# Eighteen mutants of a minibinder against a bacterial peroxiredoxin

The target is a bacterial OsmC family peroxiredoxin.

Target sequence: MGIKLEYLEDLRFRAYSDENNGYSILLDTSKESGGSGEGMRPMDLILISLAGCSSMDIISILRKKRQNIIDYNVSVAGEKADTHPRAFTKITIIYTIRGKNIEEQAVKRAIELSKDKYCSVWAMLKDTIDIEWSYRIENC

Starting minibinder: GVSEREVRLAYDFIADALEEDMDPSVTTLSDLDVEFARAMGANNGFSREVTEAALERYRRRLRARA

Backbone model:
Amino acid sequence: MGIKLEYLEDLRFRAYSDENNGYSILLDTSKESGGSGEGMRPMDLILISLAGCSSMDIISILRKKRQNIIDYNVSVAGEKADTHPRAFTKITIIYTIRGKNIEEQAVKRAIELSKDKYCSVWAMLKDTIDIEWSYRIENC
Amino acid sequence: GVSEREVRLAYDFIADALEEDMDPSVTTLSDLDVEFARAMGANNGFSREVTEAALERYRRRLRARA
Repeated sequence: MGIKLEYLEDLRFRAYSDENNGYSILLDTSKESGGSGEGMRPMDLILISLAGCSSMDIISILRKKRQNIIDYNVSVAGEKADTHPRAFTKITIIYTIRGKNIEEQAVKRAIELSKDKYCSVWAMLKDTIDIEWSYRIENC
Repeated sequence: GVSEREVRLAYDFIADALEEDMDPSVTTLSDLDVEFARAMGANNGFSREVTEAALERYRRRLRARA
């Protein structure tokens, strides 16, 4: 199973998933680098995949733990090496969970289970990238 | 159809995930347990058909405890 990448023009591409017919993602350079401002950069997709993969685990675990979540947000930032090929050396990911009577230990456990057991993207990245994580709980 | 290899992989994954916080005396799954198992199967790239086969296999194992 995989993806197909279609060249459009300049440095713009459209990616399709074999498993998700009709849905696509536009790739481009940044607006500051002369791109359209309408696409994701390839390196953004690495950050998105980590946030998305882990969040699917975390949401599922927190629901099973009966946590009453109202909002869920994740911020992810990457730091690149100074030398070619300028790979990510560090990723910082922050989970913000807002809800009613959210238990800190439930949140910490959900993230740890994703990180250590379930998130395939985390498993792929952790030996080459320093992944730093934290969370915020906003009870209302 | 579904391959036996895939169902066995899904079963091992789903069983481990369910049992993380499960009371060892449980013989039936709650609606929350079923929803969790389905979500974890999907999150880990198992088809719905494979996930359901693995879940049914797990249910049979739980019933055998009784």

Every structure and every effect on binding described here is a computational prediction, not a measurement.

## 1. Is predicted binding impaired or enhanced by D33Q, F36E and N44I?

It is impaired, so the starting design remains the parent, the best design so far and the basis of the next mutant. In the parent's second helix, Phe36 rests against the target's Ser60, Ile61 and Lys64, while Asp33 and Asn44 only graze the target. The mutant cannot be placed reliably. Swapping a packed ring for a charge is the likeliest cause, though the three substitutions are not tested separately.

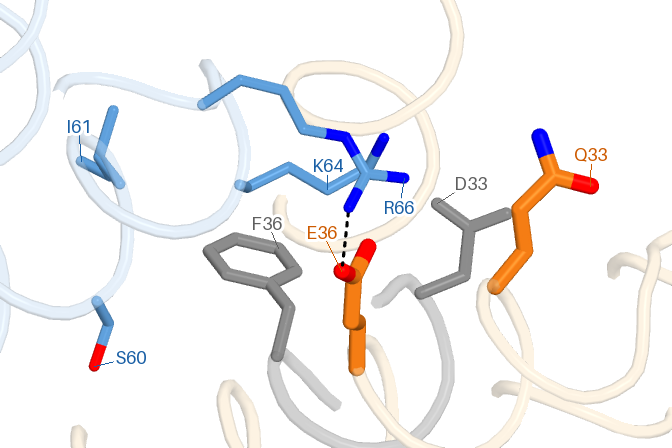
F36E and D33Q beside the target's Ser60, Ile61, Lys64 and Arg66, with old side chains in gray, new ones in orange and target residues in blue. Each close-up shows one of several predicted models, with close polar atoms joined by dashes; the text follows the consensus of the predictions, so the two can differ.

## 2. With A17D, S30D and L32Y, would the binder be expected to hold on more firmly?

No, about as firmly as before, and the parent stays. In the binder's first helix, Ala17 simply leans on target Tyr118, whereas Asp17 hydrogen-bonds to it and forms salt bridges with target Arg109 and Lys117. Binder Asp30 pairs with target Arg66, and Tyr32 extends its packing from Arg66 to Arg63. However, the binder's Asp16 and Glu20 lose their bridges to Lys117, which may offset the gains.

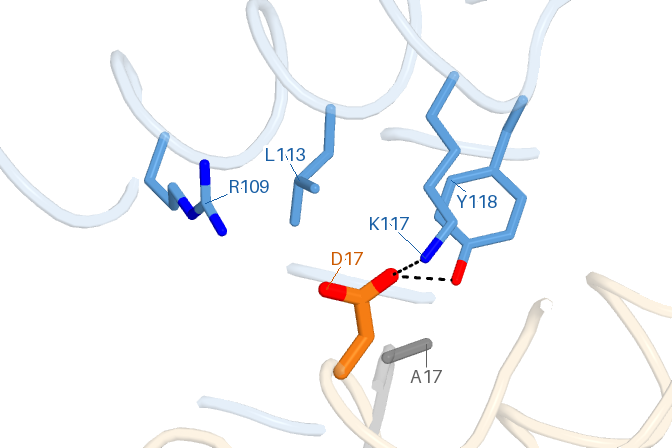
A17D near the target's Arg109, Leu113, Lys117 and Tyr118, with the old binder laid onto the new pose.

## 3. Where does the I14F, A17D, S30D mutant land relative to the parent?

Above it in predicted binding, and all three substitutions carry forward. Binder Asp17 again engages target Lys117 and Tyr118, and Asp30 gives a previously idle loop position a salt bridge to target Arg66. The new Phe14 only brushes Tyr118. Since the previous mutant shares both aspartates, the difference presumably comes from adding Phe14, keeping Leu32, or both.

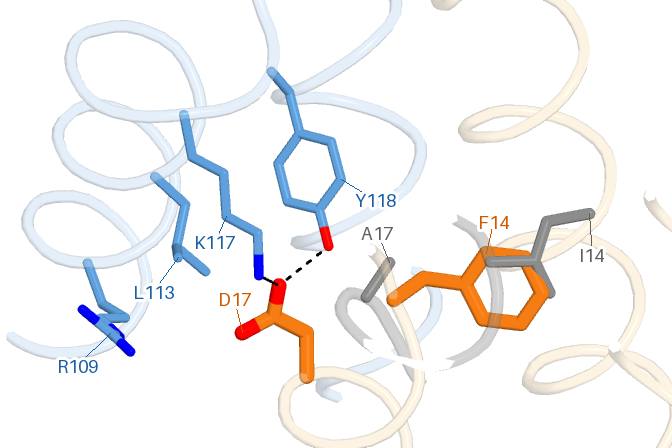
A17D and I14F with the target's Arg109, Leu113, Lys117 and Tyr118.

## 4. Do E20Q and D21E impair or enhance modelled binding?

They impair it severely and are dropped. The parent's Glu20 forms salt bridges with target Lys65 and Arg109, and its loop neighbour Asp21 also pairs with Lys65. The mutant has no dependable docked position. Both changes look mild, but one removes a charge and the other moves one outward, which may spoil the match to this basic patch.

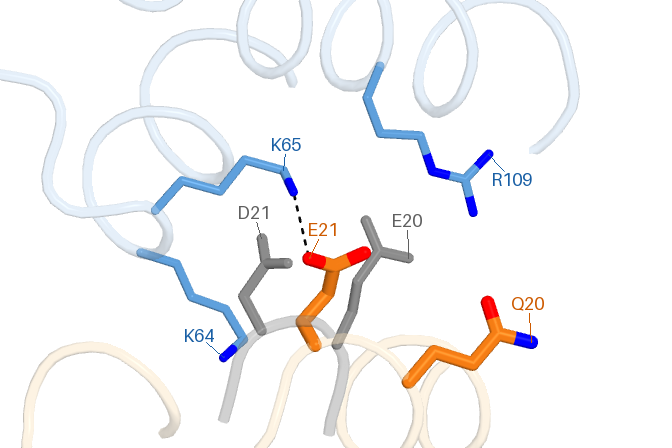
E20Q and D21E beside the target's Lys64, Lys65 and Arg109.

## 5. Would F13L and N43L give the binder a firmer predicted hold?

Yes, a firmer one, and this mutant becomes the parent. In the binder's first helix, Leu13 sits against target Tyr118 as Phe13 does, and adds a backbone hydrogen bond to it. Binder Leu43 meets target Met56 just as Asn43 does, but a nonpolar side chain plausibly suits methionine better. Either substitution could account for the gain.

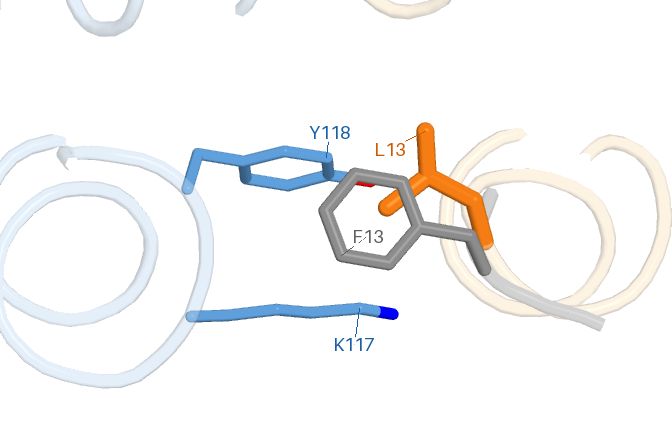
F13L next to the target's Lys117 and Tyr118.

## 6. Where do V2P, R5A and N44Q leave the binder relative to the parent?

On par in the prediction, so none is kept. Binder positions 2 and 5 make no lasting contact with the target before or after. Gln44 reaches the backbone of target Tyr118 with a hydrogen bond that the shorter Asn44 lacks, yet the mutant gains nothing overall.

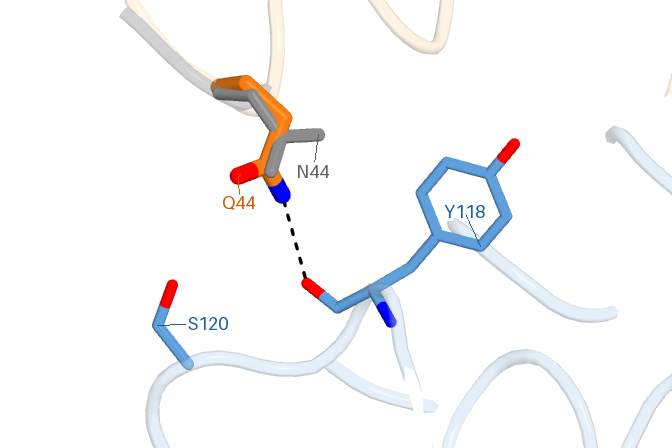
N44Q near the target's Tyr118 and Ser120.

## 7. Is computed binding hurt or helped by L18Y?

It is badly hurt, and the parent stands. Leu18, in the binder's first helix, makes a backbone hydrogen bond to target Lys64, and with tyrosine no convincing complex emerges. That bond alone does not explain the result, since tyrosine has the same backbone. The larger ring may simply not fit.

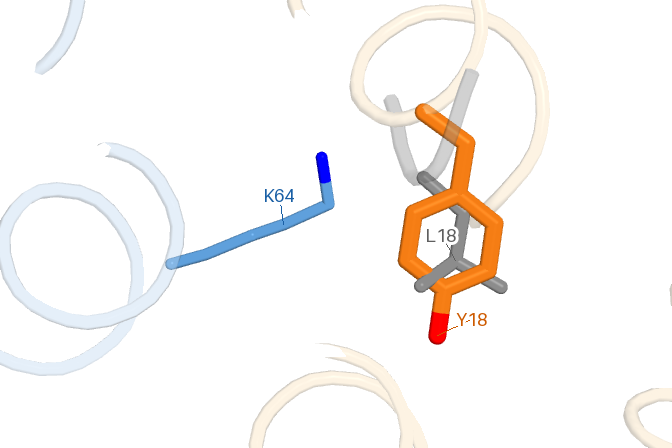
L18Y beside the target's Lys64.

## 8. With L13S, would the modelled binder grip the target more firmly?

No, far less firmly, so Leu13 stays. Serine keeps a backbone hydrogen bond to target Tyr118 but loses the packing against it, along with the backbone bond to target Lys117. Further along the helix, binder Leu18 and Glu20 lose their bonds to target Lys64. This single substitution suggests that position 13 needs hydrophobic bulk to seat the helix.

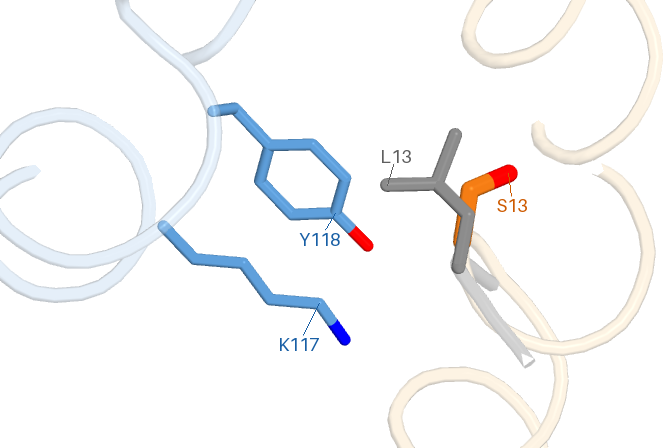
L13S with the target's Lys117 and Tyr118.

## 9. Where does the T28E mutant stand against the parent?

Level with it in predicted binding, and it is not adopted. Neither threonine nor glutamate at this binder loop position holds a contact with the target. Extra negative charge seems to offer little without a partner.

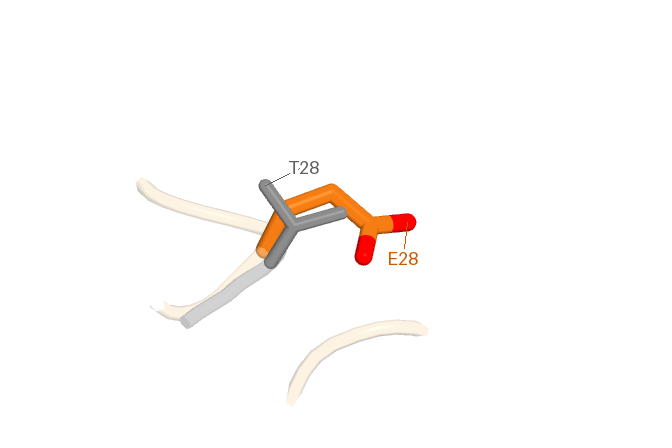
T28E, with no target residue close enough to be drawn.

## 10. Is predicted binding weakened or strengthened by F14L, D17M and M40I?

It is greatly weakened, and the parent is retained. All three original residues touch target Tyr118: Phe14 lightly, Met40 by packing, and Asp17 with a hydrogen bond as well. The mutant finds no reliable binding position. Methionine cannot replace Asp17's salt bridge to target Lys117, but reshaping the other two side chains may matter too.

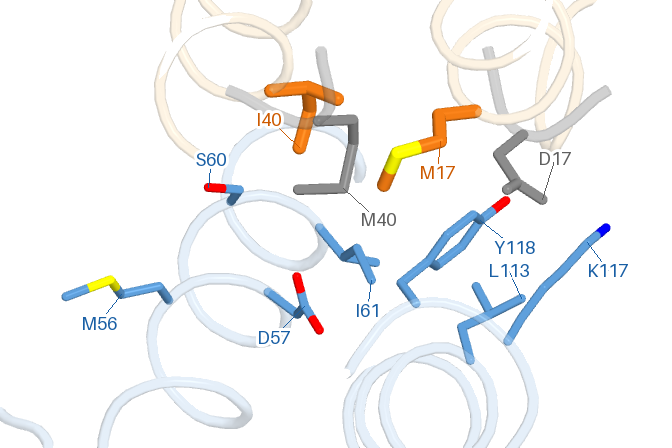
D17M and M40I among target residues including Asp57, Leu113, Lys117 and Tyr118.

## 11. Would V26A, A39T and R61Y be expected to tighten the binder's hold?

Yes, the predicted hold is tighter, and all three join the parent. In the second helix, Thr39 packs against target Ser60, which the smaller Ala39 hardly reaches. Binder positions 26 and 61 stay out of the interface. Elsewhere, binder Asp21 gains a salt bridge to target Lys64 and binder Met40 meets target Asp57, while two backbone bonds to Lys64 disappear. Thr39 offers the most direct explanation, but it is not tested alone.

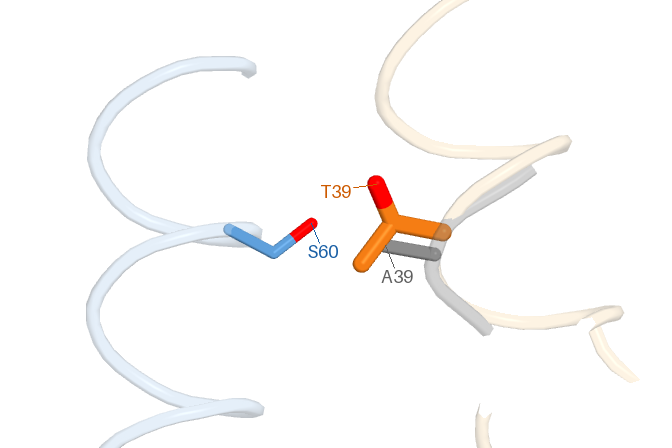
A39T beside the target's Ser60.

## 12. Where does the L13E, L32Q, D33Q mutant land relative to the parent?

Far below it in modelled binding, so it is discarded. Binder Glu13 retains the backbone hydrogen bonds to target Lys117 and Tyr118 but loses leucine's packing, echoing Ser13. Meanwhile, target Arg66 loses both the packing of Leu32 and a salt bridge from Asp33. The damage may come from either end of the interface, or both.

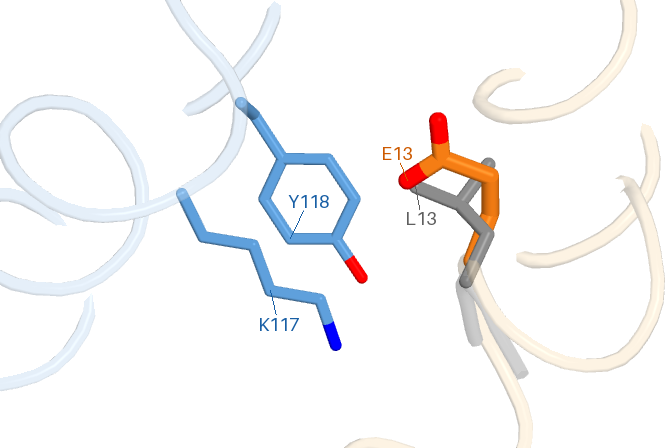
L13E near the target's Lys117 and Tyr118.

## 13. Do E20D, D30T and M40V impair or improve computed binding?

They impair it sharply, and none is kept. The shorter Asp20 still pairs with target Arg109 but no longer with Lys65. Thr30 gives up the salt bridge to target Arg66, and binder Asp33 loses its own as well. Val40 touches target Tyr118 but not Asp57. Together, these losses suggest that reach matters alongside charge.

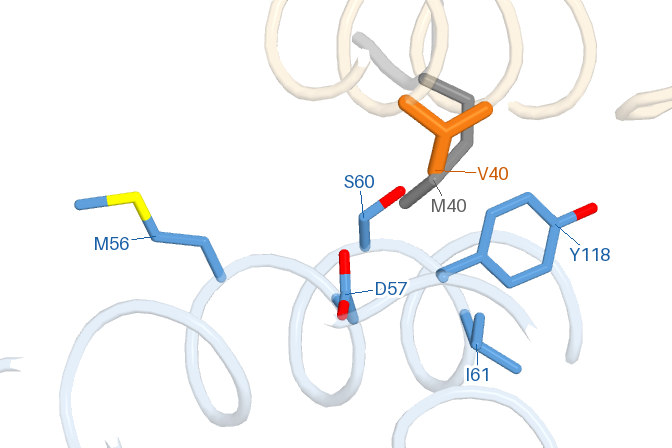
M40V with the target's Met56, Asp57, Ser60, Ile61 and Tyr118.

## 14. With L18Y, D30P and D33P, would the predicted grip be firmer?

No, much looser, and the parent is unchanged. The mutant yields no trustworthy complex. The prolines remove two acids that pair with target Arg66, and Pro33 may also distort the binder's second helix. Since L18Y is very damaging alone, the prolines' share is unknown.

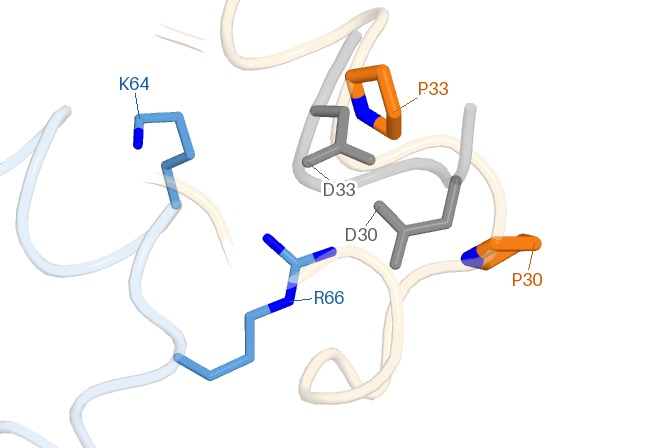
D33P and D30P near the target's Lys64 and Arg66, with the mutant laid onto the parent's pose.

## 15. Where does A54M place the binder relative to the parent?

Above it in predicted binding, and Met54 is carried forward. This position in the binder's third helix has no stable target contact with either side chain. The first helix changes its contacts, though: Leu13 now packs against target Lys117, Phe14 settles onto target Tyr118, and Leu18 regains its backbone bond to target Lys64, while two other backbone bonds are lost. Methionine may act indirectly, by adjusting how the binder's helices pack together.

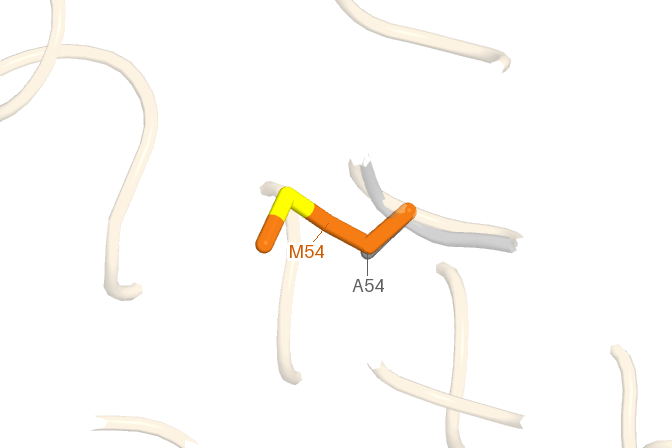
A54M, with no target residue near enough to show.

## 16. Is modelled binding impaired or enhanced by E35V?

It is heavily impaired, so Glu35 stays. In the parent, this second-helix glutamate forms a salt bridge with target Arg63, and with valine the binder's placement becomes uncertain. The lost charge pair is the simplest explanation, though valine's poor fit to helices could contribute.

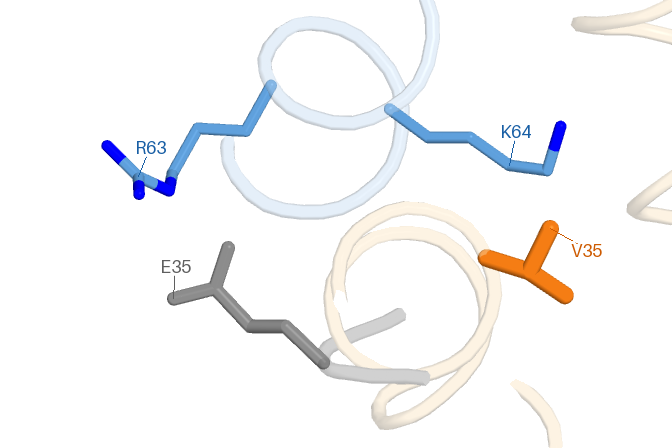
E35V beside the target's Arg63 and Lys64, with the mutant laid onto the parent's pose.

## 17. Would F14K, F36Y and L43A make the computed hold any firmer?

No, far weaker, and the mutant is set aside with no credible bound arrangement. In the parent, Phe14 lies against target Tyr118, Phe36 against target Ile61 and Lys64, and Leu43 against target Met56. These nonpolar contacts respectively gain a charge, gain a hydroxyl and lose bulk, and any of those changes could be responsible.

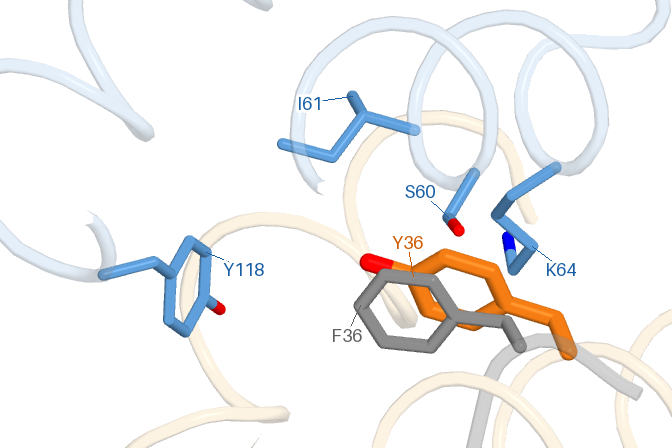
F36Y among the target's Ser60, Ile61, Lys64 and Tyr118.

## 18. Where does the L43F mutant stand against the parent?

Below it in predicted binding, so Leu43 remains. Both side chains rest on target Met56, and the contacts do not explain the drop. The rigid ring may fit this spot less well than leucine.

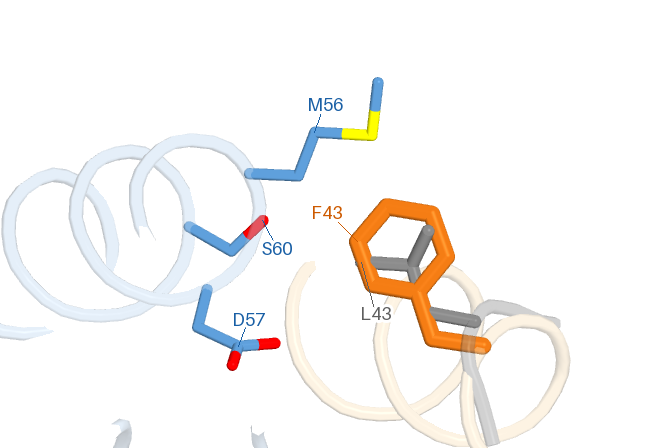
L43F next to the target's Met56, Asp57 and Ser60.

## The best design and what the target wants

The best design is mutant 15, whose predicted binding is far better than that of the start and whose interface is modelled with confidence. It carries F13L, I14F, A17D, V26A, S30D, A39T, N43L, A54M and R61Y.

Final sequence: GVSEREVRLAYDLFADDLEEDMDPSATTLDDLDVEFARTMGALNGFSREVTEAMLERYRRYLRARA

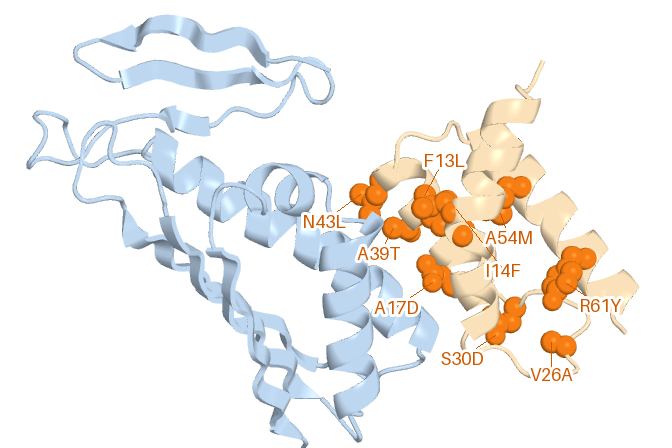
The final complex, with the target in pale blue, the binder in pale orange and side chains that differ from the start as orange spheres.

The predictions favor a nonpolar centre. The binder's Leu13, Phe14 and Met40 gather around target Tyr118, its Phe36 covers target Ile61 and Lys64, and its Leu43 meets target Met56. Single substitutions support leucine over serine at 13, over tyrosine at 18 and over phenylalanine at 43. Away from the interface, methionine is preferred to alanine at 54.

Around that centre, they favor acidic binder residues that reach the target's basic ones: Asp17 to Lys117, Glu20 to Lys65 and Arg109, Asp21 to Lys65, Asp30 to Arg66, Asp33 to Lys64, and Glu35 to Arg63. Only Glu35 is tested alone, so the case for the others rests on contacts and grouped substitutions.

The predictions argue against putting polar or charged groups into the nonpolar contacts, removing or shortening the paired acids, and replacing Leu18 or Leu43 with an aromatic ring.